The target is an Amphi-Trp domain-containing protein from Chloroflexota.

Target sequence: MSQNKEPQHKYFNLKSQDLKTQLQNLENYISIASKEKIEIWIDSDQETFLAIAPLKAVTAKLKCSILEVEKGIWRIKLSSY

Starting nanobody, numbered sequentially along the chain: EVQLVESGGGLVQPGGSLRLSCAASGRTFSISIVGWFRQAPGKGRELVASIFWIGDITYYPDSVEGRFTISRDNAKRMVYLQMNSLRAEDTAVYYCAALVLGPSGDFEFYWGQGTQVTVSS

Folding the sequences together gives this model.
């Protein structure tokens, strides 16, 4: 007997990292979300990240949502269809 | 410098439609990406549509997919959000926002003032 309906997501906190580093990490997170079929949660404090992430996700055929969870802190969720 | 001014908000019944407009002025040739956000009372801002200023790639979250359409008219320096099949949960202040490539090569992000959309019977 087994219970294998465990929620699966990975969390990455990018706050305080410079924009170039955050965008480089985004490429990795998109790859992980695509290949492993898990949800990725990313916290970012960079408004440029908010503009770029959803369009890169669409290009990689991923779902994406973006919500401000604290003032100036945004949570981006990437997932498979 | 880029300024963004939204218009077209108002009161509409459930199932109705509205078209929001975002007029851009200033260094508009440097605009890269435009998006629409919304904020319901007591909630954080939520991205509901994005488009490249040049090109055909658009983004929508599941909450509005199939109901909202973002478009642009670069000659008029306008971005639009067509909202169809509106629901009470679409009630929010809608903000236009733009990512702009600055003269030093750094990106700059600008917000408009917002326009109220109220969906109520």
């Amino acid at each position: 007997m087994s219970q294998n309906k465990e929620p699966q997501h990975k969390y990455f906190n990018l706050k305080s990292q410079d924009l170039k580093t955050q965008l480089q990490n985004l490429e990795n997170y998109i790859s992980i979300a695509s290949k492993e079929k898990i949800e990725i949660w990313i916290d970012s404090d960079q408004e440029t990240f908010l503009a770029i992430a959803p369009l890169k996700a669409v290009t990689a055929k991923l779902k994406c949502s973006i919500l401000e969870v604290e003032k100036g802190i945004w949570r981006i969720k990437l997932s498979s269809y | 410098e880029v300024q963004l001014v939204e218009s077209g908000g108002g009161l509409v019944q459930p199932g109705g439609s509205l078209r929001l407009s975002c007029a851009a002025s200033g260094r508009t040739f440097s605009i890269s990406i435009v998006g629409w956000f919304r904020q319901a009372p007591g909630k954080g801002r939520e991205l509901v549509a994005s488009i490249f200023w040049i090109g055909d790639i658009t983004y929508y979250p599941d909450s509005v997919e199939g109901r909202f359409t973002i478009s642009r008219d670069n000659a008029k320096r306008m971005v639009y959000l067509q909202m169809n099949s509106l629901r009470a949960e679409d009630t929010a202040v809608y903000y236009c926002a733009a990512l702009v490539l600055g003269p030093s090569g750094d990106f700059e992000f600008y917000w408009g003032q917002g326009t109220q959309v109220t969906v109520s019977s």

All structures and binding effects here are predictions from computer-modelled interfaces, not measurements.

The first candidate, F107H in the nanobody's CDR3, was expected to be a stronger binder and became the running best. Histidine lay against target T48 as phenylalanine had, while binder S50 lost touch with target L55. A smaller, more polar ring may suit the threonine's hydroxyl group better, although no new hydrogen bond appeared.

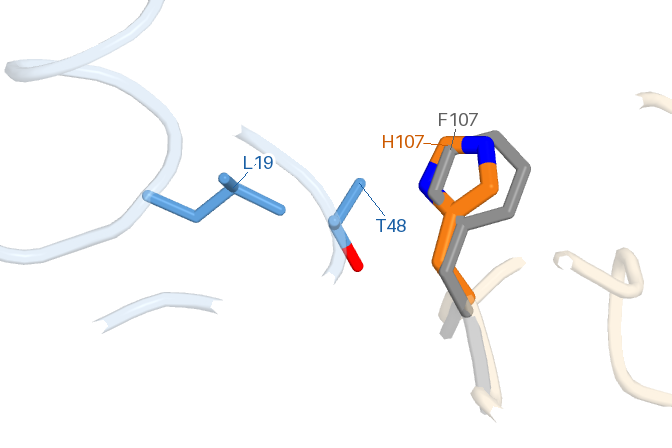
F107H beside target L19 and T48, with the old side chain in gray, the new one in orange and target residues in blue. Here and below, any dashes link polar atoms that lie close in one sampled model; some don't hold up in repeat predictions, and the text doesn't count them.

Pairing Y59V in CDR2 with F109R in CDR3 left predicted affinity about level, and neither was kept. Valine retained the tyrosine's contacts with target P54 and V58 but lost those with C64, including a hydrogen bond to its backbone. Arginine gave up target A51 and added a salt bridge to target E47. The pose also shifted, letting binder H107 hydrogen-bond to target T48, so gains and losses may have cancelled.

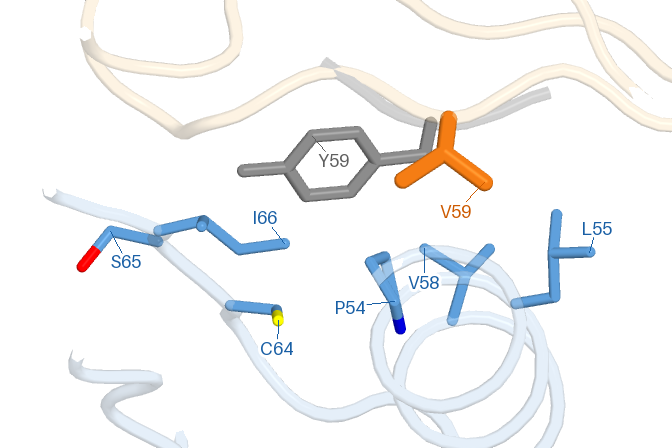
Y59V with target P54, L55, V58, C64, S65 and I66.

Y59K came out far behind the running best in the prediction and was dropped. Tyrosine had rested on target P54, V58 and C64, whereas the lysine variant could not be docked with confidence. A charge is probably poorly tolerated on this largely nonpolar patch, and the nearby target K63 could add repulsion.

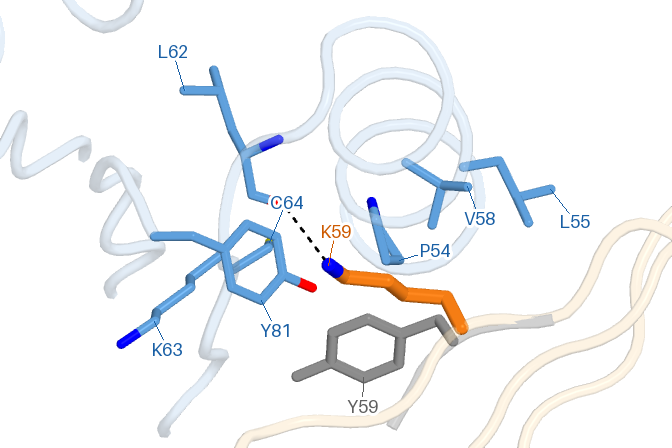
Y59K with target P54, L55, V58, L62, K63, C64 and Y81.

With E108N in CDR3, predicted affinity was higher, and this candidate became the running best. Neither residue made lasting contact with the target, so the contacts do not explain the gain. Removing a negative charge from a loop that lies near target E47 is one possible reason.

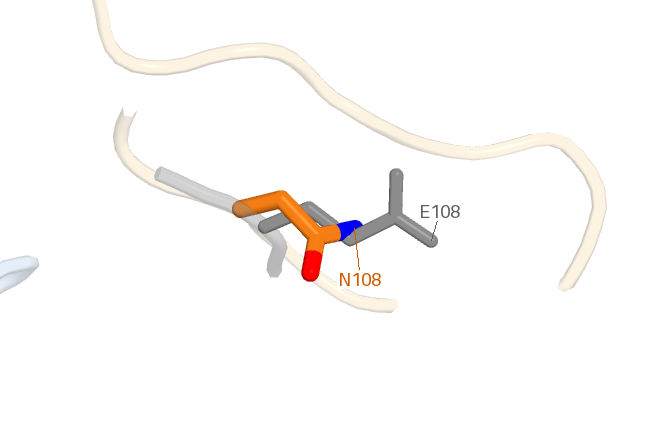
E108N, with no target residue close enough to be drawn.

The combination of F52L in CDR2 and F109N in CDR3 was expected to be a weaker binder and was set aside. Leucine still met target L55, and asparagine still met target E47 but no longer reached target L50. Losing two aromatic rings plausibly reduced the nonpolar surface buried against the target's helical face, though the cost cannot be assigned to either substitution.

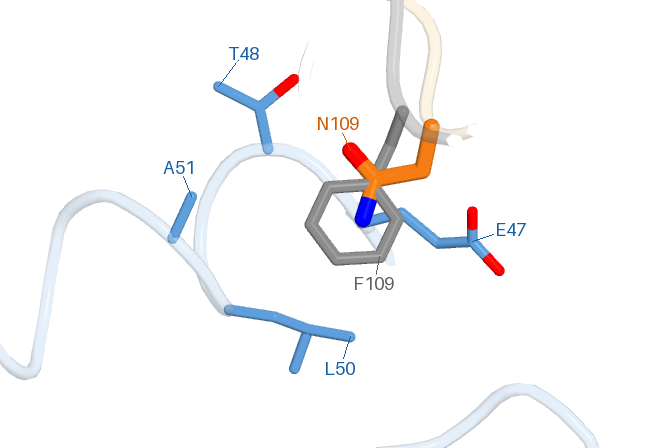
F109N with target E47, T48, L50 and A51.

Predicted affinity was much lower after V100N in CDR3, so valine stayed. Position 100 had no stable contact with the target before or after, leaving the size of the loss unexplained. Valine may help shape the loop that presents binder L99 and F109.

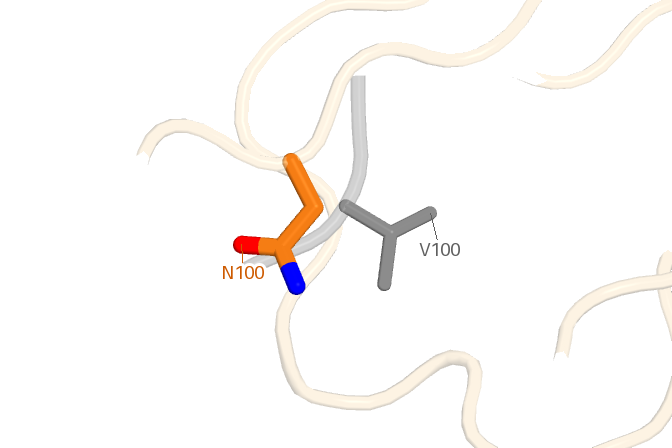
V100N, with the old binder laid onto the new pose and no target residue near enough to show.

A candidate carrying S32H in CDR1 and I54D in CDR2 fell behind in the prediction and was discarded. Neither position engaged the target consistently in either form, and the only difference was an added contact between binder F109 and target A51. That does not account for the decline, which may reflect loop shape or the extra charge.

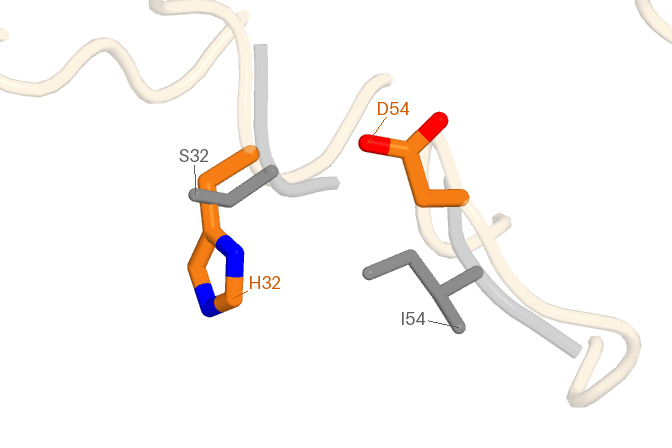
S32H and I54D, with no target residue within drawing range.

F52Y in CDR2 together with L99F in CDR3 made little difference to predicted affinity, and the running best stood. Tyrosine preserved the contact with target L55 and added hydrogen bonds to the backbone of target A51 and L55. Phenylalanine covered target T48 and A51 as leucine had. Both sites appeared to accept these rings, but the extra hydrogen bonds brought the pair no net benefit, perhaps because they only replaced bonds to water.

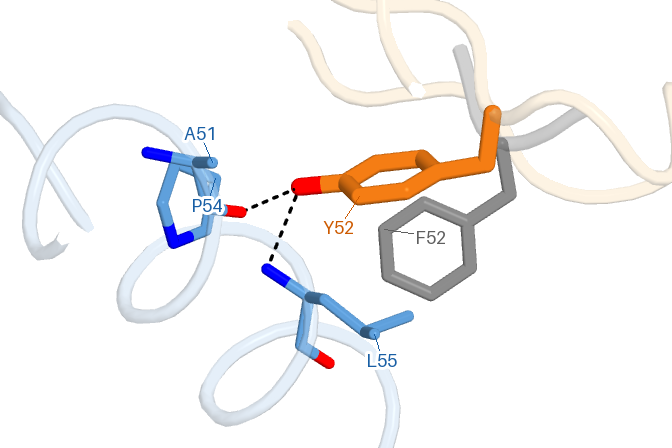
F52Y with target A51, P54 and L55.

Two CDR2 substitutions, S50D and Y59D, gave a lower predicted affinity and were not retained. At binder position 50, aspartate only grazed target P54, as serine had. At 59, it kept target V58 but lost both the packing and the hydrogen bond with target C64. Placing two carboxylates beside a nonpolar surface probably carried a cost in shedding water, though their separate effects are unknown.

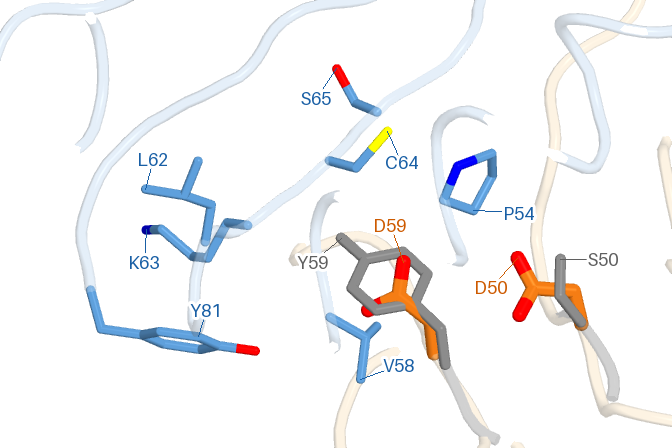
Y59D and S50D with target P54, V58, L62, K63, C64, S65 and Y81.

I33A in CDR1 with P103E in CDR3 came out ahead in the prediction, and both entered the running best. Isoleucine had pressed against target A51, I52 and L55, whereas alanine merely brushed A51. Position 103 stayed out of regular contact. Elsewhere, binder F52 gained target A51 and framework E46 gained target L67. The smaller residue at 33 may have let its neighbours settle closer, but an indirect contribution from P103E cannot be excluded.

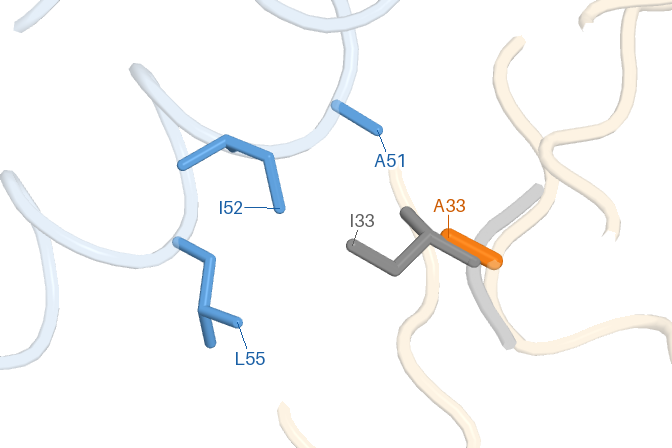
I33A with target A51, I52 and L55.

The candidate with F52I and F109V was expected to be a far weaker binder, so both phenylalanines remained. Binder F52 had spanned target A51, P54 and L55, but isoleucine reached only L55. Valine at 109 held target E47 and lost target L50. Framework contacts from E46 to target L67 and from D62 to target K63 also loosened. Both replacements were hydrophobic, suggesting that size and shape mattered at one or both sites.

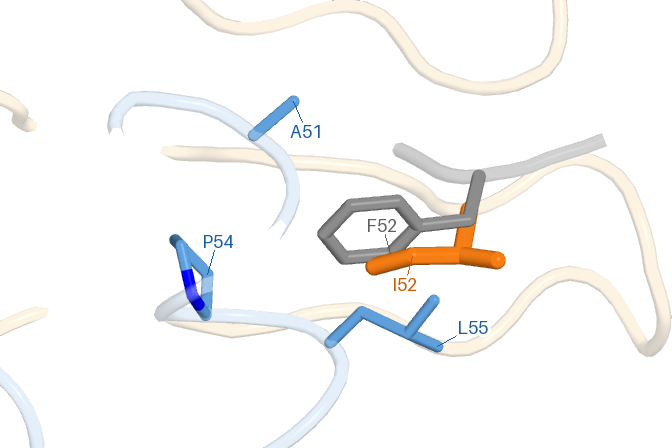
F52I with target A51, P54 and L55.

Y59K, tried on the updated running best, again had a much lower predicted affinity and was rejected. The tyrosine's contacts with target P54, V58 and C64 gave way to a complex with no reliable pose. Seeing this in two backgrounds strengthened the inference that lysine is a poor match for the site.

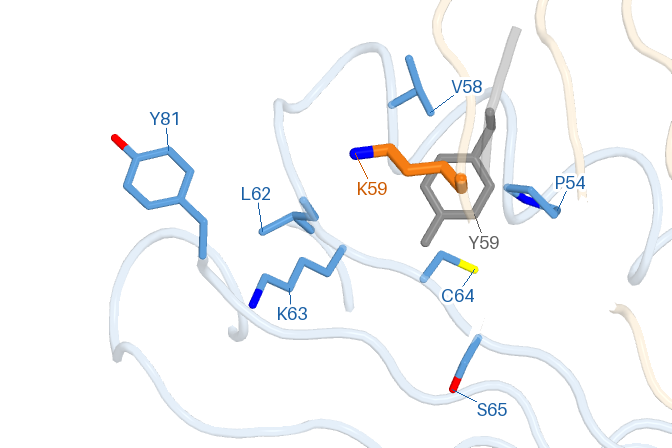
Y59K with target P54, V58, L62, K63, C64, S65 and Y81.

Combining S50I in CDR2 with H107S in CDR3 produced what was expected to be a stronger binder, which took over as the running best. Where serine at 50 had scarcely reached target P54, isoleucine sat against both A51 and P54, while binder Y59 lost its own P54 contact. Serine at 107 replaced the histidine's packing with a hydrogen bond to target T48. Each new side chain matched its partner, nonpolar to nonpolar and hydroxyl to hydroxyl, so either or both could have helped.

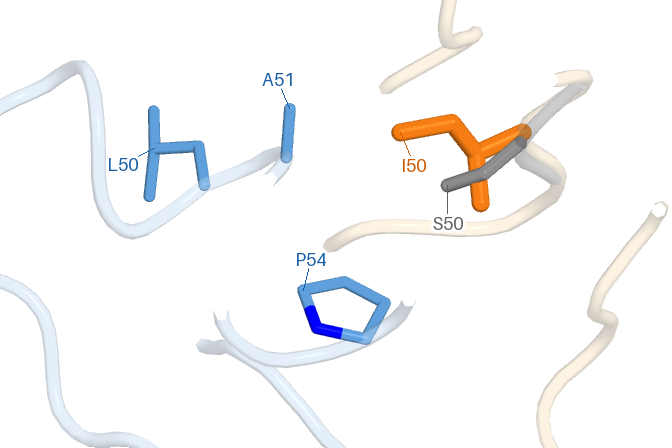
S50I with target L50, A51 and P54.

On its own, Y59V finished roughly even with the running best in the prediction and was not adopted. Valine lost the packing and hydrogen bond with target C64, kept V58 and picked up P54. The hydrogen bond therefore seemed dispensable when an uncharged side chain still covered the nonpolar patch.

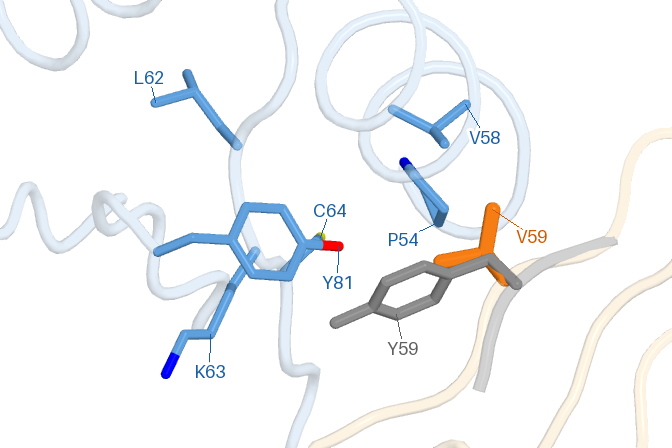
Y59V with target P54, V58, L62, K63, C64 and Y81.

Predicted affinity was lower for I50S with F52T, and the running best was unchanged. Serine only skimmed target P54 and L55, and threonine kept L55 alone, so neither packed on target A51 or P54 any longer. Binder Y59 regained P54 and framework R45 added a hydrogen bond to target E68. These apparently did not make up for putting two small polar residues over a hydrophobic surface.

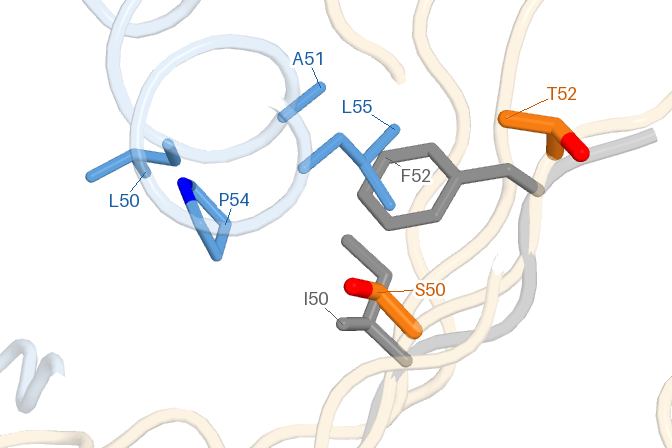
F52T and I50S with target L50, A51, P54 and L55.

Y59W with L99Y was expected to bind about as strongly as the running best and was not carried forward. Tryptophan covered target P54, V58 and C64 without the backbone hydrogen bond, while binder F52 lost P54. Tyrosine at 99 met target T48 and A51 just as leucine had. Both positions seemed to have room for larger rings, with no net gain from the pair.

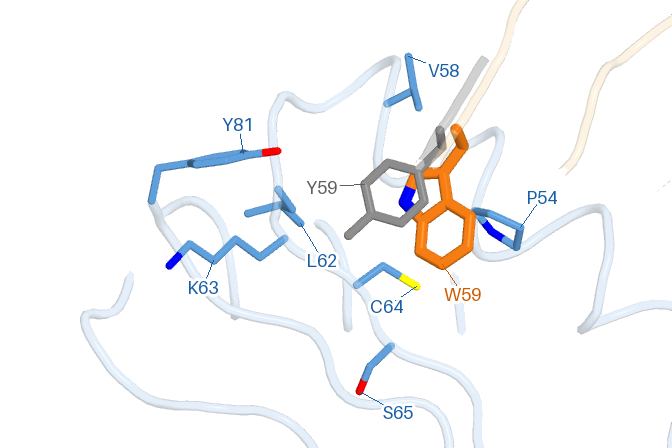
Y59W with target P54, V58, L62, K63, C64, S65 and Y81.

The best design overall was the one produced by S50I and H107S. Relative to the start it carried I33A, S50I, P103E, F107S and E108N, and it came out far ahead in the prediction, with a confidently modelled interface.

Final sequence: EVQLVESGGGLVQPGGSLRLSCAASGRTFSISAVGWFRQAPGKGRELVAIIFWIGDITYYPDSVEGRFTISRDNAKRMVYLQMNSLRAEDTAVYYCAALVLGESGDSNFYWGQGTQVTVSS

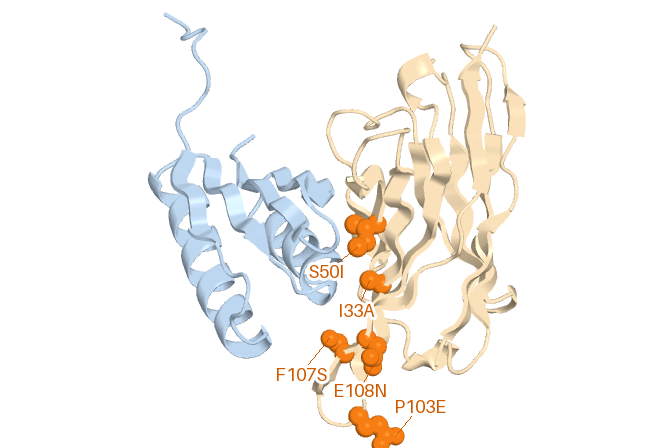
The whole final complex, with the target pale blue, the binder pale orange and side chains that differ from the start as orange spheres.

For this target, the predictions favor a binder that pairs with its exposed strand and covers the neighbouring helical face. In the nanobody framework, R45 and L47 made backbone hydrogen bonds to target E68 and I66, and R45 and D62 formed salt bridges with target E68 and K63. Binder F37 and W111 enclosed target L50 and W74, with W111 also hydrogen-bonding to target E47. None of these framework residues was varied, so their importance is inferred from structure alone.

Over target A51, P54 and L55, the predictions favor a hydrophobic residue such as isoleucine at binder position 50 and an aromatic at 52, with a small residue acceptable at 33. Position 59 suited uncharged side chains that pack on target V58, whether tyrosine, valine or tryptophan. Leucine or an aromatic served at 99. Near target T48, position 107 did well with a polar residue smaller than phenylalanine. At 109, the long side chains of phenylalanine and arginine both appeared workable against target E47. Away from direct contact, asparagine was preferred to glutamate at 108.

The clearest substitutions to avoid on predicted affinity are Y59K and V100N. Aspartates at 50 and 59, non-aromatic residues at 52, short side chains at 109, and S32H with I54D were also disfavored, though these were seen only in pairs and their individual costs remain uncertain.